The target is an exodeoxyribonuclease from Deinococci, an enzyme that trims nucleotides from DNA ends. The site is a patch of exposed strands bordered by loops and helices, and the binder is a 67-residue minibinder. Every structure and binding effect described here is computed, with nothing measured experimentally.

Target sequence: MRVVTLNVNGIRAAAAKGLADWLKDQKPDVICLQEVRCLPEQLPRELGKLEGYHAYWHPAEKAGYSGVGLLCREKPKDLQVGMGSDFDREGRFLRAVFDGYSVASVYVPSGSSGPVRQAEKMRFLGEFLPFLEGLEGENILCGDFNIAHKPIDLKNWKANQQNSGFLPEERAWIDDLLNAGYIDVFRELVGPEAVHYSWWSQRGQARAKNVGWRLDYHFSTPGLAGVAHSPRIHPEPLLSDHAPVVIDYAL

Starting binder: MIRFRASRSINGWRVETDDATVYVNLNPRTGEVRPVAGESDSAGFPELYRYLADNIDEVRAELERVR

The predicted pose of the binder on its target:
């Protein structure tokens, strides 16, 4: 089973950059999308009706904002739309339940726009961990967590110790998720010293200089992590300011 | 008036017609009931979503009878 996660930074823009053709070439079984920024009726046809996939979307109430999607080759048995909180107005969690496992598309709020949004990010994280602990069975949580876990997960870690995405309390939240029984699958497979990034600022020449962050994760329960292989991040072709993160699961 | 069938889902209800599925969530903290998402690639999705949003109080009474 091949699982792809990508923050598309607006699905209409990503479609114009060739996302549908890239997905057809990769032949994923589950596609987790974040920052969709449109209503289902506004989706590009080649992505809203991608041949061979069942498509599910959880938009925000606010137009052109947030939103997550799941495209599944196999029709899921059930769908969990949102986490059952006020944050469901922002369209940030969508989980497809299959026989013996589930896959979720996750979009944690960004706090980079200022203290008010950073406070909302921390409130989200406080509600999200107990919600995740309540999920039964084998699960894969894929998406943009807007946190670099350790210094190896961003280029300029020293300069960012007081910035959203690398705050001690955000990093501690990932530690708490791992202590609850989840595994950072990509990091487990590539080892503790391998440098990999999934996002680059559009300011300066951050992407050309590889001044990046690892913000996009597959967190899974042990049974799924134990069968995971072939981790990769695709910084090319340019589909978004994020890169797709792909992992295969031998199910 | 749109005729639909409903069943329980993880966060509330799954509401279906012949050509659309929309999920309706119950917020356990506030008691708010609202439509969220579903299979978006069908012709019926926008109409069903809007119908549920516009008529949520009447629809809620019907949904709460679902076992």

Initially, binder Y23, V36 and A37 gather around target V81, whose backbone hydrogen bonds to binder N11 and N25. Binder R14, R29, E32 and R34 form salt bridges with target D78, D86, R89 and E61, respectively. Each mutant carries substitutions in the binder and is built from, and compared with, the best design so far.

## Mutant 1: N27D/E32A

Predicted binding with N27D/E32A holds about steady. Binder N27 only grazes the target's G84–D86 loop, and aspartate makes no lasting contact there. Alanine at binder position 32 gives up the salt bridge to target R89, and binder R34 stops resting against that arginine. The bridge therefore seems dispensable here, but with no gain, the starting design stays.

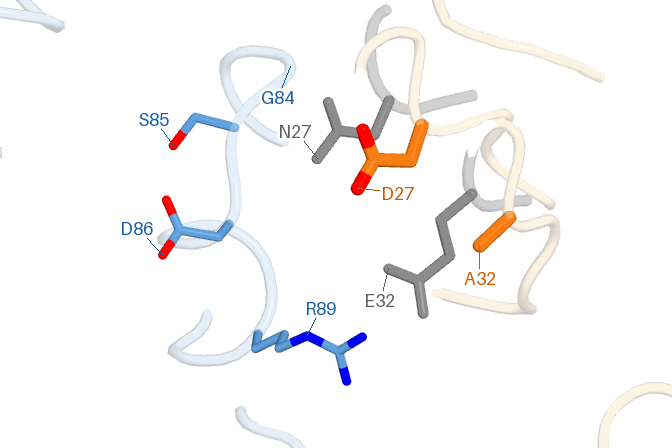
N27D/E32A beside target G84, S85, D86 and R89, with old side chains gray, new ones orange and target residues blue. Each close-up shows one of several predicted models, with close polar atoms joined by dashes; some don't hold up in repeat predictions, and the text doesn't count them.

## Mutant 2: N11I/R14H

In the N11I/R14H variant, predicted recognition of the target is poorer. Binder N11 hydrogen bonds to target Q80 and the backbone of V81 and G82, while binder R14 pairs with target D78. An isoleucine side chain cannot make those hydrogen bonds, and histidine is shorter than arginine and mostly uncharged. Either loss could matter, but the mutant cannot be placed reliably on the target, and it is dropped.

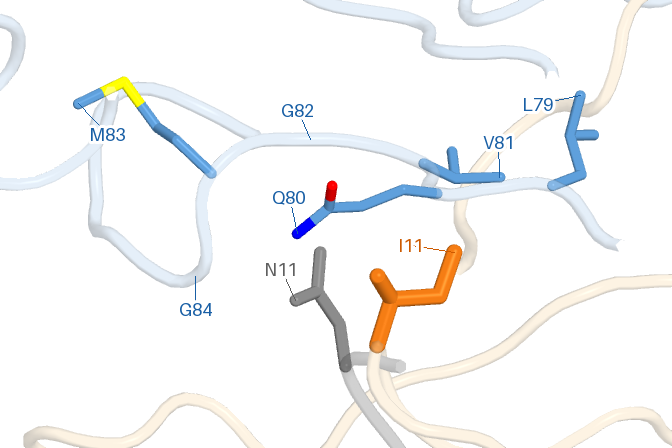
N11I laid onto the earlier pose, with target L79 through G84.

## Mutant 3: Y23N/F45I

Once Y23N/F45I is introduced, the modelled interaction weakens. Binder Y23 lies against target L79 and V81, and F45, in the binder's first helix, meets target P40. Trading both rings for smaller side chains plausibly leaves these hydrophobic spots less covered, although no dependable pose emerges to show it. Neither substitution is kept.

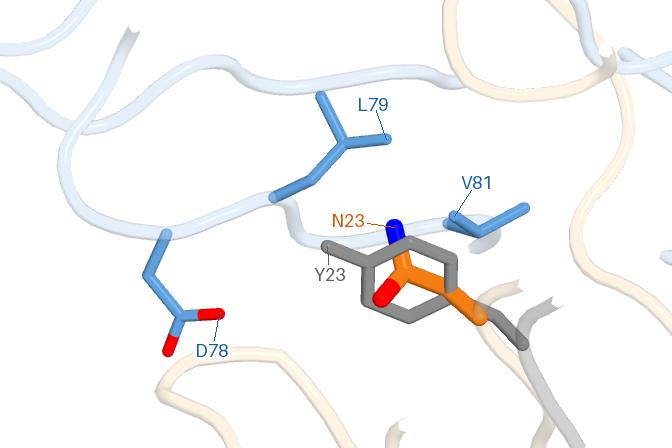
Y23N superimposed on the earlier pose near target D78, L79 and V81.

## Mutant 4: N25F/S40D

The model suggests that N25F/S40D leaves affinity lower than before. Phenylalanine lacks the amide with which binder N25 bonds to the backbone of target V81. Aspartate puts a charge where binder S40 touches target P40 and hydrogen bonds to target W57. The new binding arrangement is uncertain, so both explanations remain open and the starting design stands.

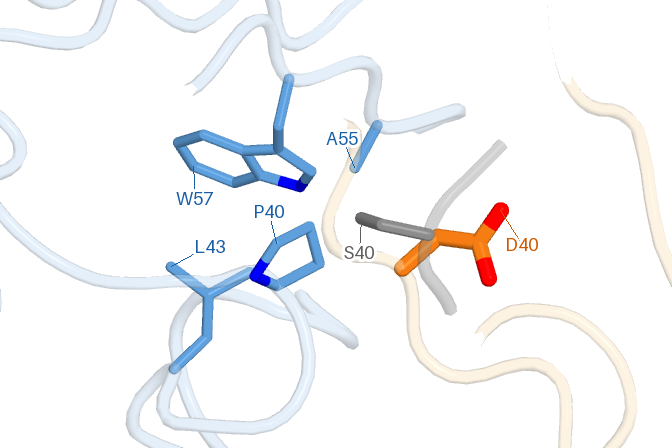
S40D placed on the earlier pose among target P40, L43, A55 and W57.

## Mutant 5: T21Y/A37Y

T21Y/A37Y is predicted to be favorable for binding. Binder A37 touches only target V81, whereas tyrosine at this loop position lies against target L39, P59 and E61 and makes a backbone hydrogen bond with target H58. Position 21, in the binder's third strand, has no stable target contact before or after.

Elsewhere, binder R29 switches its salt bridge from target D86 to E127, binder R14 and E32 lose theirs, and binder N11 and N27 settle against target Q80 and G84, respectively. The broad ring at 37 is a plausible source of the gain, though it is not tested alone. Both tyrosines carry forward.

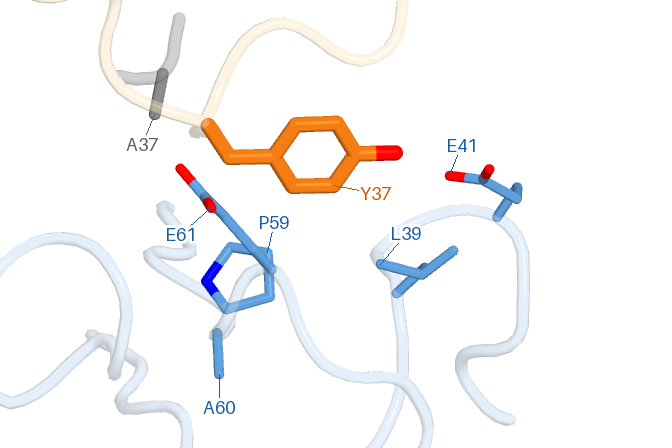
A37Y with target L39, E41, P59, A60 and E61, the old binder laid onto the new pose.

## Mutant 6: P28Y/S40D

P28Y/S40D is expected to render the binder far less potent at binding the target. Binder P28 merely brushes target G84, and binder S40 now has no persistent contact, so the contacts do not explain the drop. No credible pose results, perhaps because the loop needs proline's rigidity or the added charge is unwelcome. The pair is discarded.

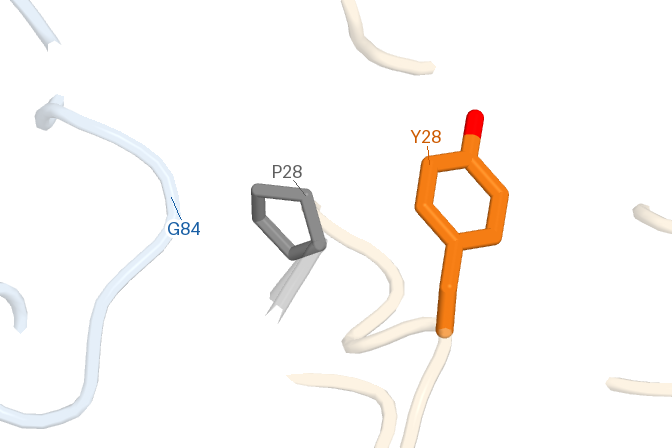
P28Y overlaid on the earlier pose next to target G84.

## Mutant 7: N27D/Y37A

Computed binding with N27D/Y37A worsens sharply, and the binder's position becomes uncertain. Alanine removes the ring that covers target L39, P59 and E61. Aspartate replaces binder N27 against target G84, bringing negative charge toward an acidic loop. N27D is tolerated in mutant 1, which casts suspicion on losing the tyrosine, although the background differs. Neither change stays.

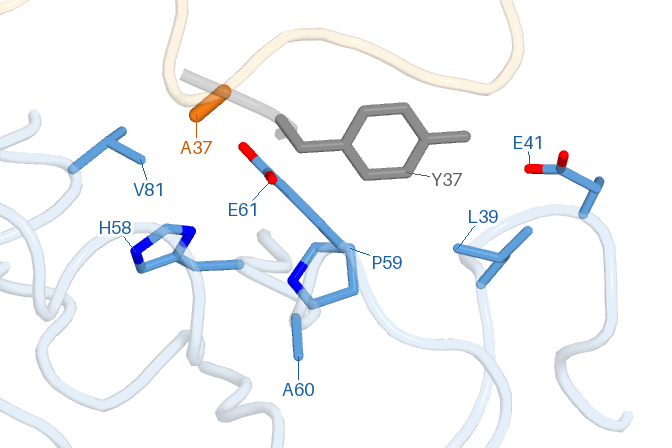
Y37A on the earlier pose, with target L39, E41, H58, P59, A60, E61 and V81.

## Mutant 8: P28Y/G38A

In the P28Y/G38A variant, modelled recognition is much poorer. Both binder residues make only glancing contact beforehand, P28 with target G84 and G38 with target P40, W57 and P59. Proline and glycine strongly influence backbone shape, so a loop may be disturbed, but there is no trustworthy pose to inspect. The best design so far is unchanged.

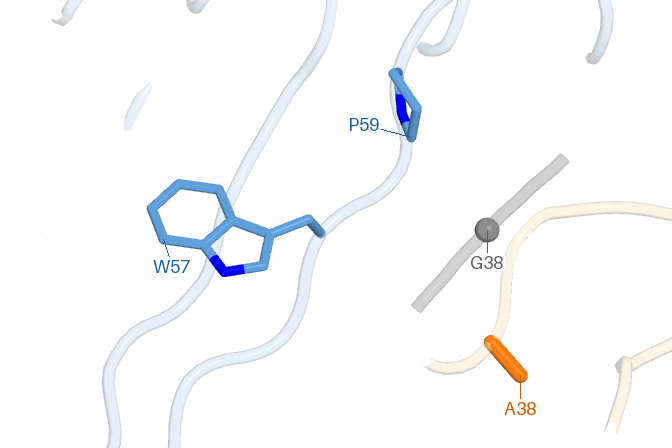
G38A mapped onto the earlier pose beside target W57 and P59.

## Mutant 9: I10Q/Y37K

With I10Q/Y37K introduced, the predicted interaction weakens greatly. Binder I10 rests on target D78 and Q80, while binder Y37 covers the area around target P59. Flexible, polar replacements probably fit both surfaces less snugly, even though lysine could in principle pair with target E61. The mutant finds no well-defined placement and is set aside.

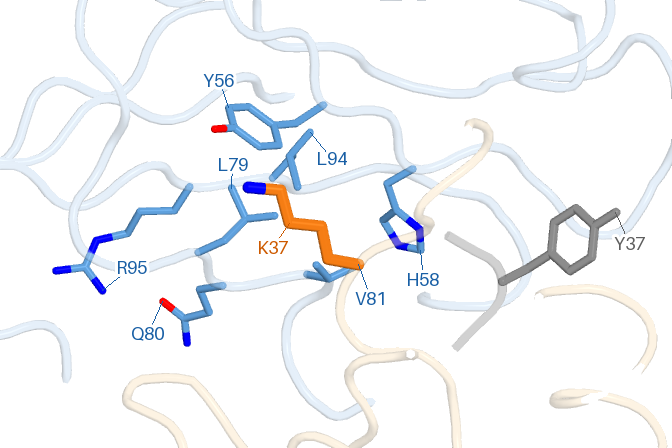
Y37K laid onto the earlier pose, with target Y56, H58, L79, Q80, V81, L94 and R95.

## Mutant 10: Y37A/E39F

The model puts affinity with Y37A/E39F far lower than before. Besides losing the Y37 ring, the binder changes E39, which lies along target Y56 and W57 and shares a backbone hydrogen bond with the latter. Phenylalanine could retain that bond, but a ring at 39 apparently cannot stand in for one at 37. The complex is left unresolved, and the pair is dropped.

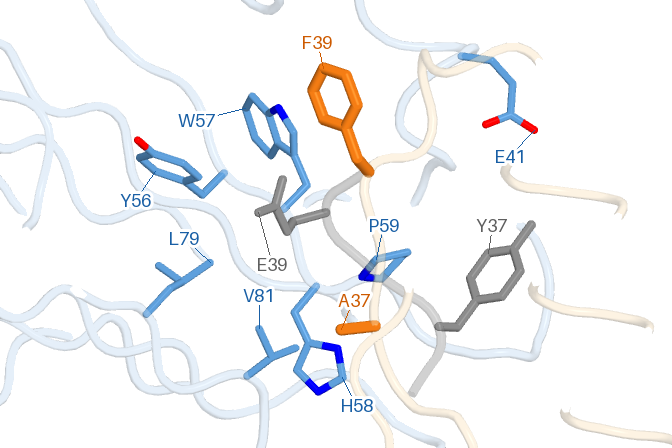
Y37A/E39F on the earlier pose, with target E41, Y56, W57, H58, P59, L79 and V81.

## Mutant 11: I10N/P28L

I10N/P28L is computed to be highly unfavorable for binding. Asparagine offers less nonpolar surface to target D78 and Q80 than binder I10 does, and leucine frees the backbone that binder P28 restrains near target G84. Without a reliable pose, either is only a possible cause. Neither is retained.

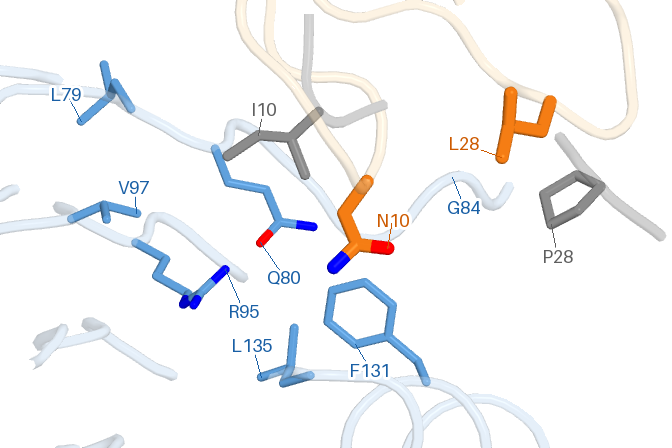
I10N/P28L with target L79, Q80, G84, R95, V97, F131 and L135.

## Mutant 12: N27Q/V36F

N27Q/V36F makes for a much less potent binder in the prediction. Binder N27 sits against target G84, and binder V36 against target V81. Both replacements are larger, so crowding is a reasonable guess, though the bound arrangement is too uncertain to confirm it. The best design so far remains mutant 5.

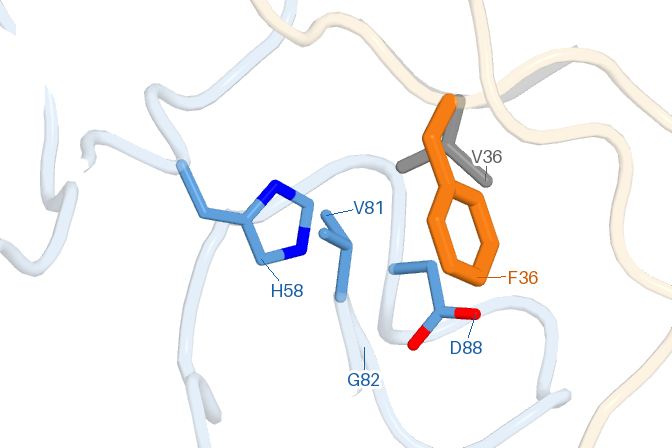
V36F superimposed on the earlier pose near target H58, V81, G82 and D88.

## Mutant 13: I10F/E39F

Predicted binding with I10F/E39F improves. Binder F10 keeps isoleucine's contacts with target D78 and Q80 and also reaches the hydrophobic L79 and V97. Binder F39 preserves the backbone hydrogen bond to target W57 but loses glutamate's packing against target Y56 and W57. The wider reach at position 10 is a plausible explanation, although the two effects are not separated. Both phenylalanines carry forward.

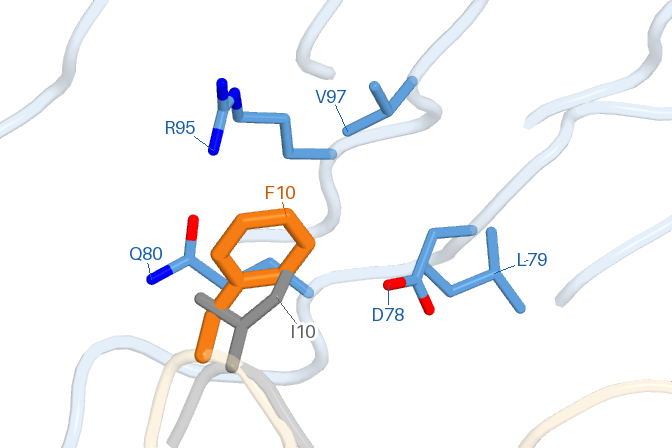
I10F with target D78, L79, Q80, R95 and V97.

## Mutant 14: Y37A/Y49W

In the Y37A/Y49W variant, computed recognition is far poorer. Binder Y37 now spans target P59, A60 and E61, a stretch too long for alanine to cover. Binder Y49, in the first helix, only skims target E61, and bulkier tryptophan may add trouble of its own. No convincing complex emerges, and the mutant is discarded.

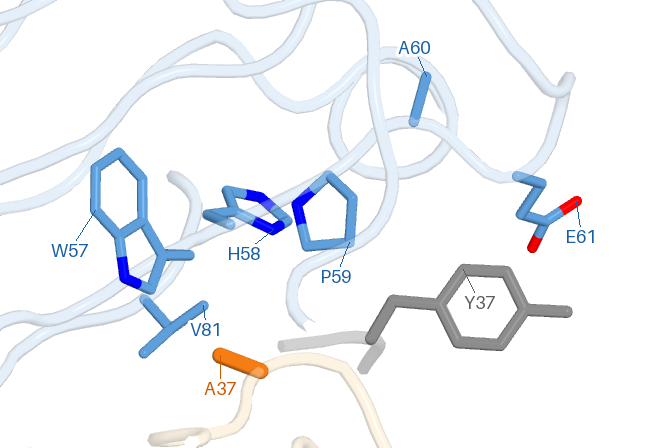
Y37A with target W57, H58, P59, A60, E61 and V81.

## Mutant 15: G38A/S40T

Once G38A/S40T is introduced, the modelled interaction strengthens. Binder G38 hardly meets target W57, H58 and P59, and binder S40 only brushes target A55 and Y56. With an extra methyl group each, A38 rests on target V81 and T40 on target Y56. Binder F39 also gains contact with target P40, and binder E32 and R34 form salt bridges to target R89 and E61.

These small additions seem to seat the loop more closely, and both are kept. Alanine is evidently acceptable at 38 here, which hints that P28Y is the problem in mutant 8.

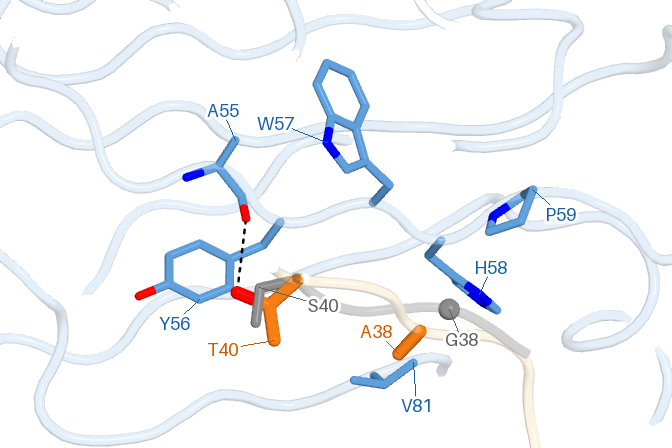
G38A/S40T with target A55, Y56, W57, H58, P59 and V81.

## Mutant 16: F10I/N11T

The model suggests that F10I/N11T leaves affinity much lower. Binder I10 touches only target Q80, giving up the ring's contacts with target D78, L79 and V97. Binder T11 lies against target M83 and G84, without asparagine's hydrogen bonds to target Q80, V81 and G82. Binder N25 gains contact with target G84, and binder D41 pairs with target K49, but these apparently cannot compensate. Mutant 15 stays in place.

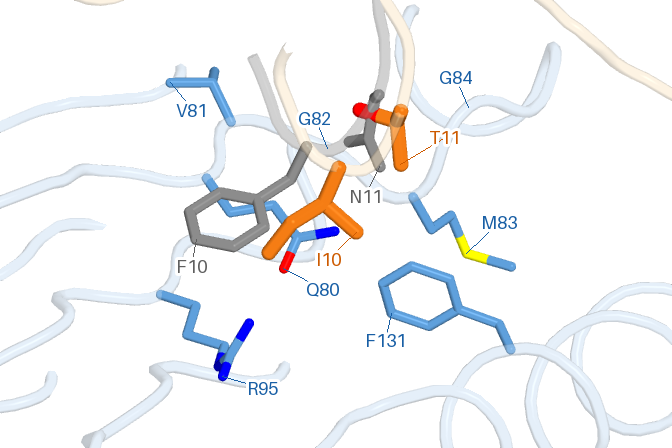
F10I/N11T with target Q80, V81, G82, M83, G84, R95 and F131.

## Mutant 17: F10I/Y37A

F10I/Y37A is predicted to be strongly unfavorable for binding. It removes the binder's rings from both the target's L79/V97 patch and its P59–E61 loop, and no clear pose remains. The starting design does dock with I10 and A37, so the other accumulated substitutions may depend on these rings. The pair is not kept.

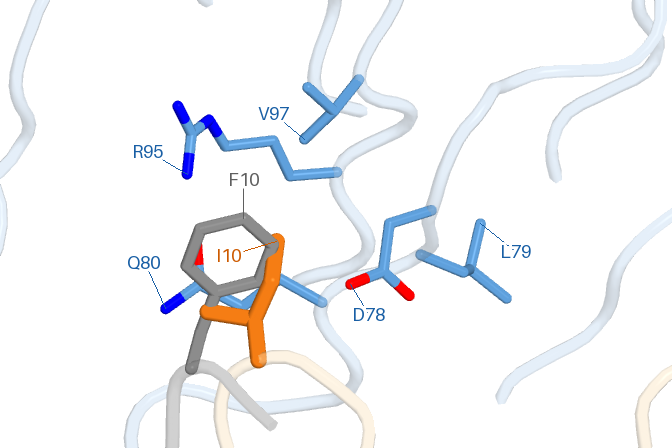
F10I with target D78, L79, Q80, R95 and V97.

## What this target wants

The best design overall is mutant 15, which carries I10F/T21Y/A37Y/G38A/E39F/S40T and is predicted to bind far better than the start.

Final binder: MIRFRASRSFNGWRVETDDAYVYVNLNPRTGEVRPVYAFTDSAGFPELYRYLADNIDEVRAELERVR

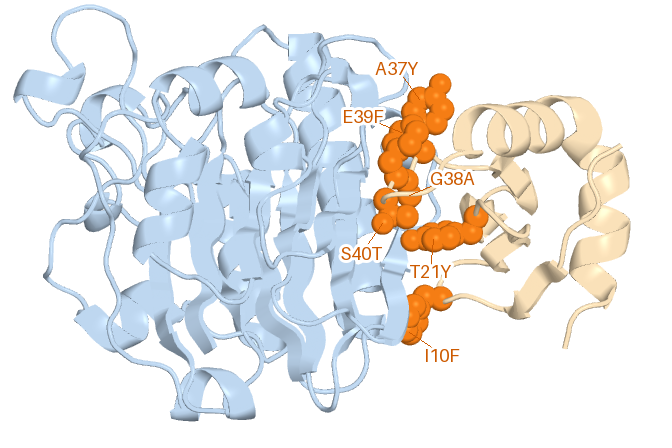
The whole final complex, with the target pale blue, the binder pale orange and side chains that differ from the start as orange spheres.

The predictions favor aromatic residues on either side of the site: binder F10 against target L79 and V97, and binder Y37 along target P59–E61. Between them, binder Y23, V36 and A38 supply nonpolar surface around target V81, while the amides of binder N11 and N25 bond to the target's exposed backbone. Small side chains suit binder positions 38 and 40, flanking the backbone hydrogen bond from F39 to target W57. Individual salt bridges appear less important, since predicted binding can improve while some disappear.

The predictions disfavor alanine or lysine at binder position 37, polar residues or a return to isoleucine at 10, and replacing N11, Y23, N25 or P28. Mutants with phenylalanine at 36 or aspartate at 40 also fare poorly. Because every substitution comes paired with another, these single-position preferences remain inferences, with the most consistent support for keeping tyrosine at 37.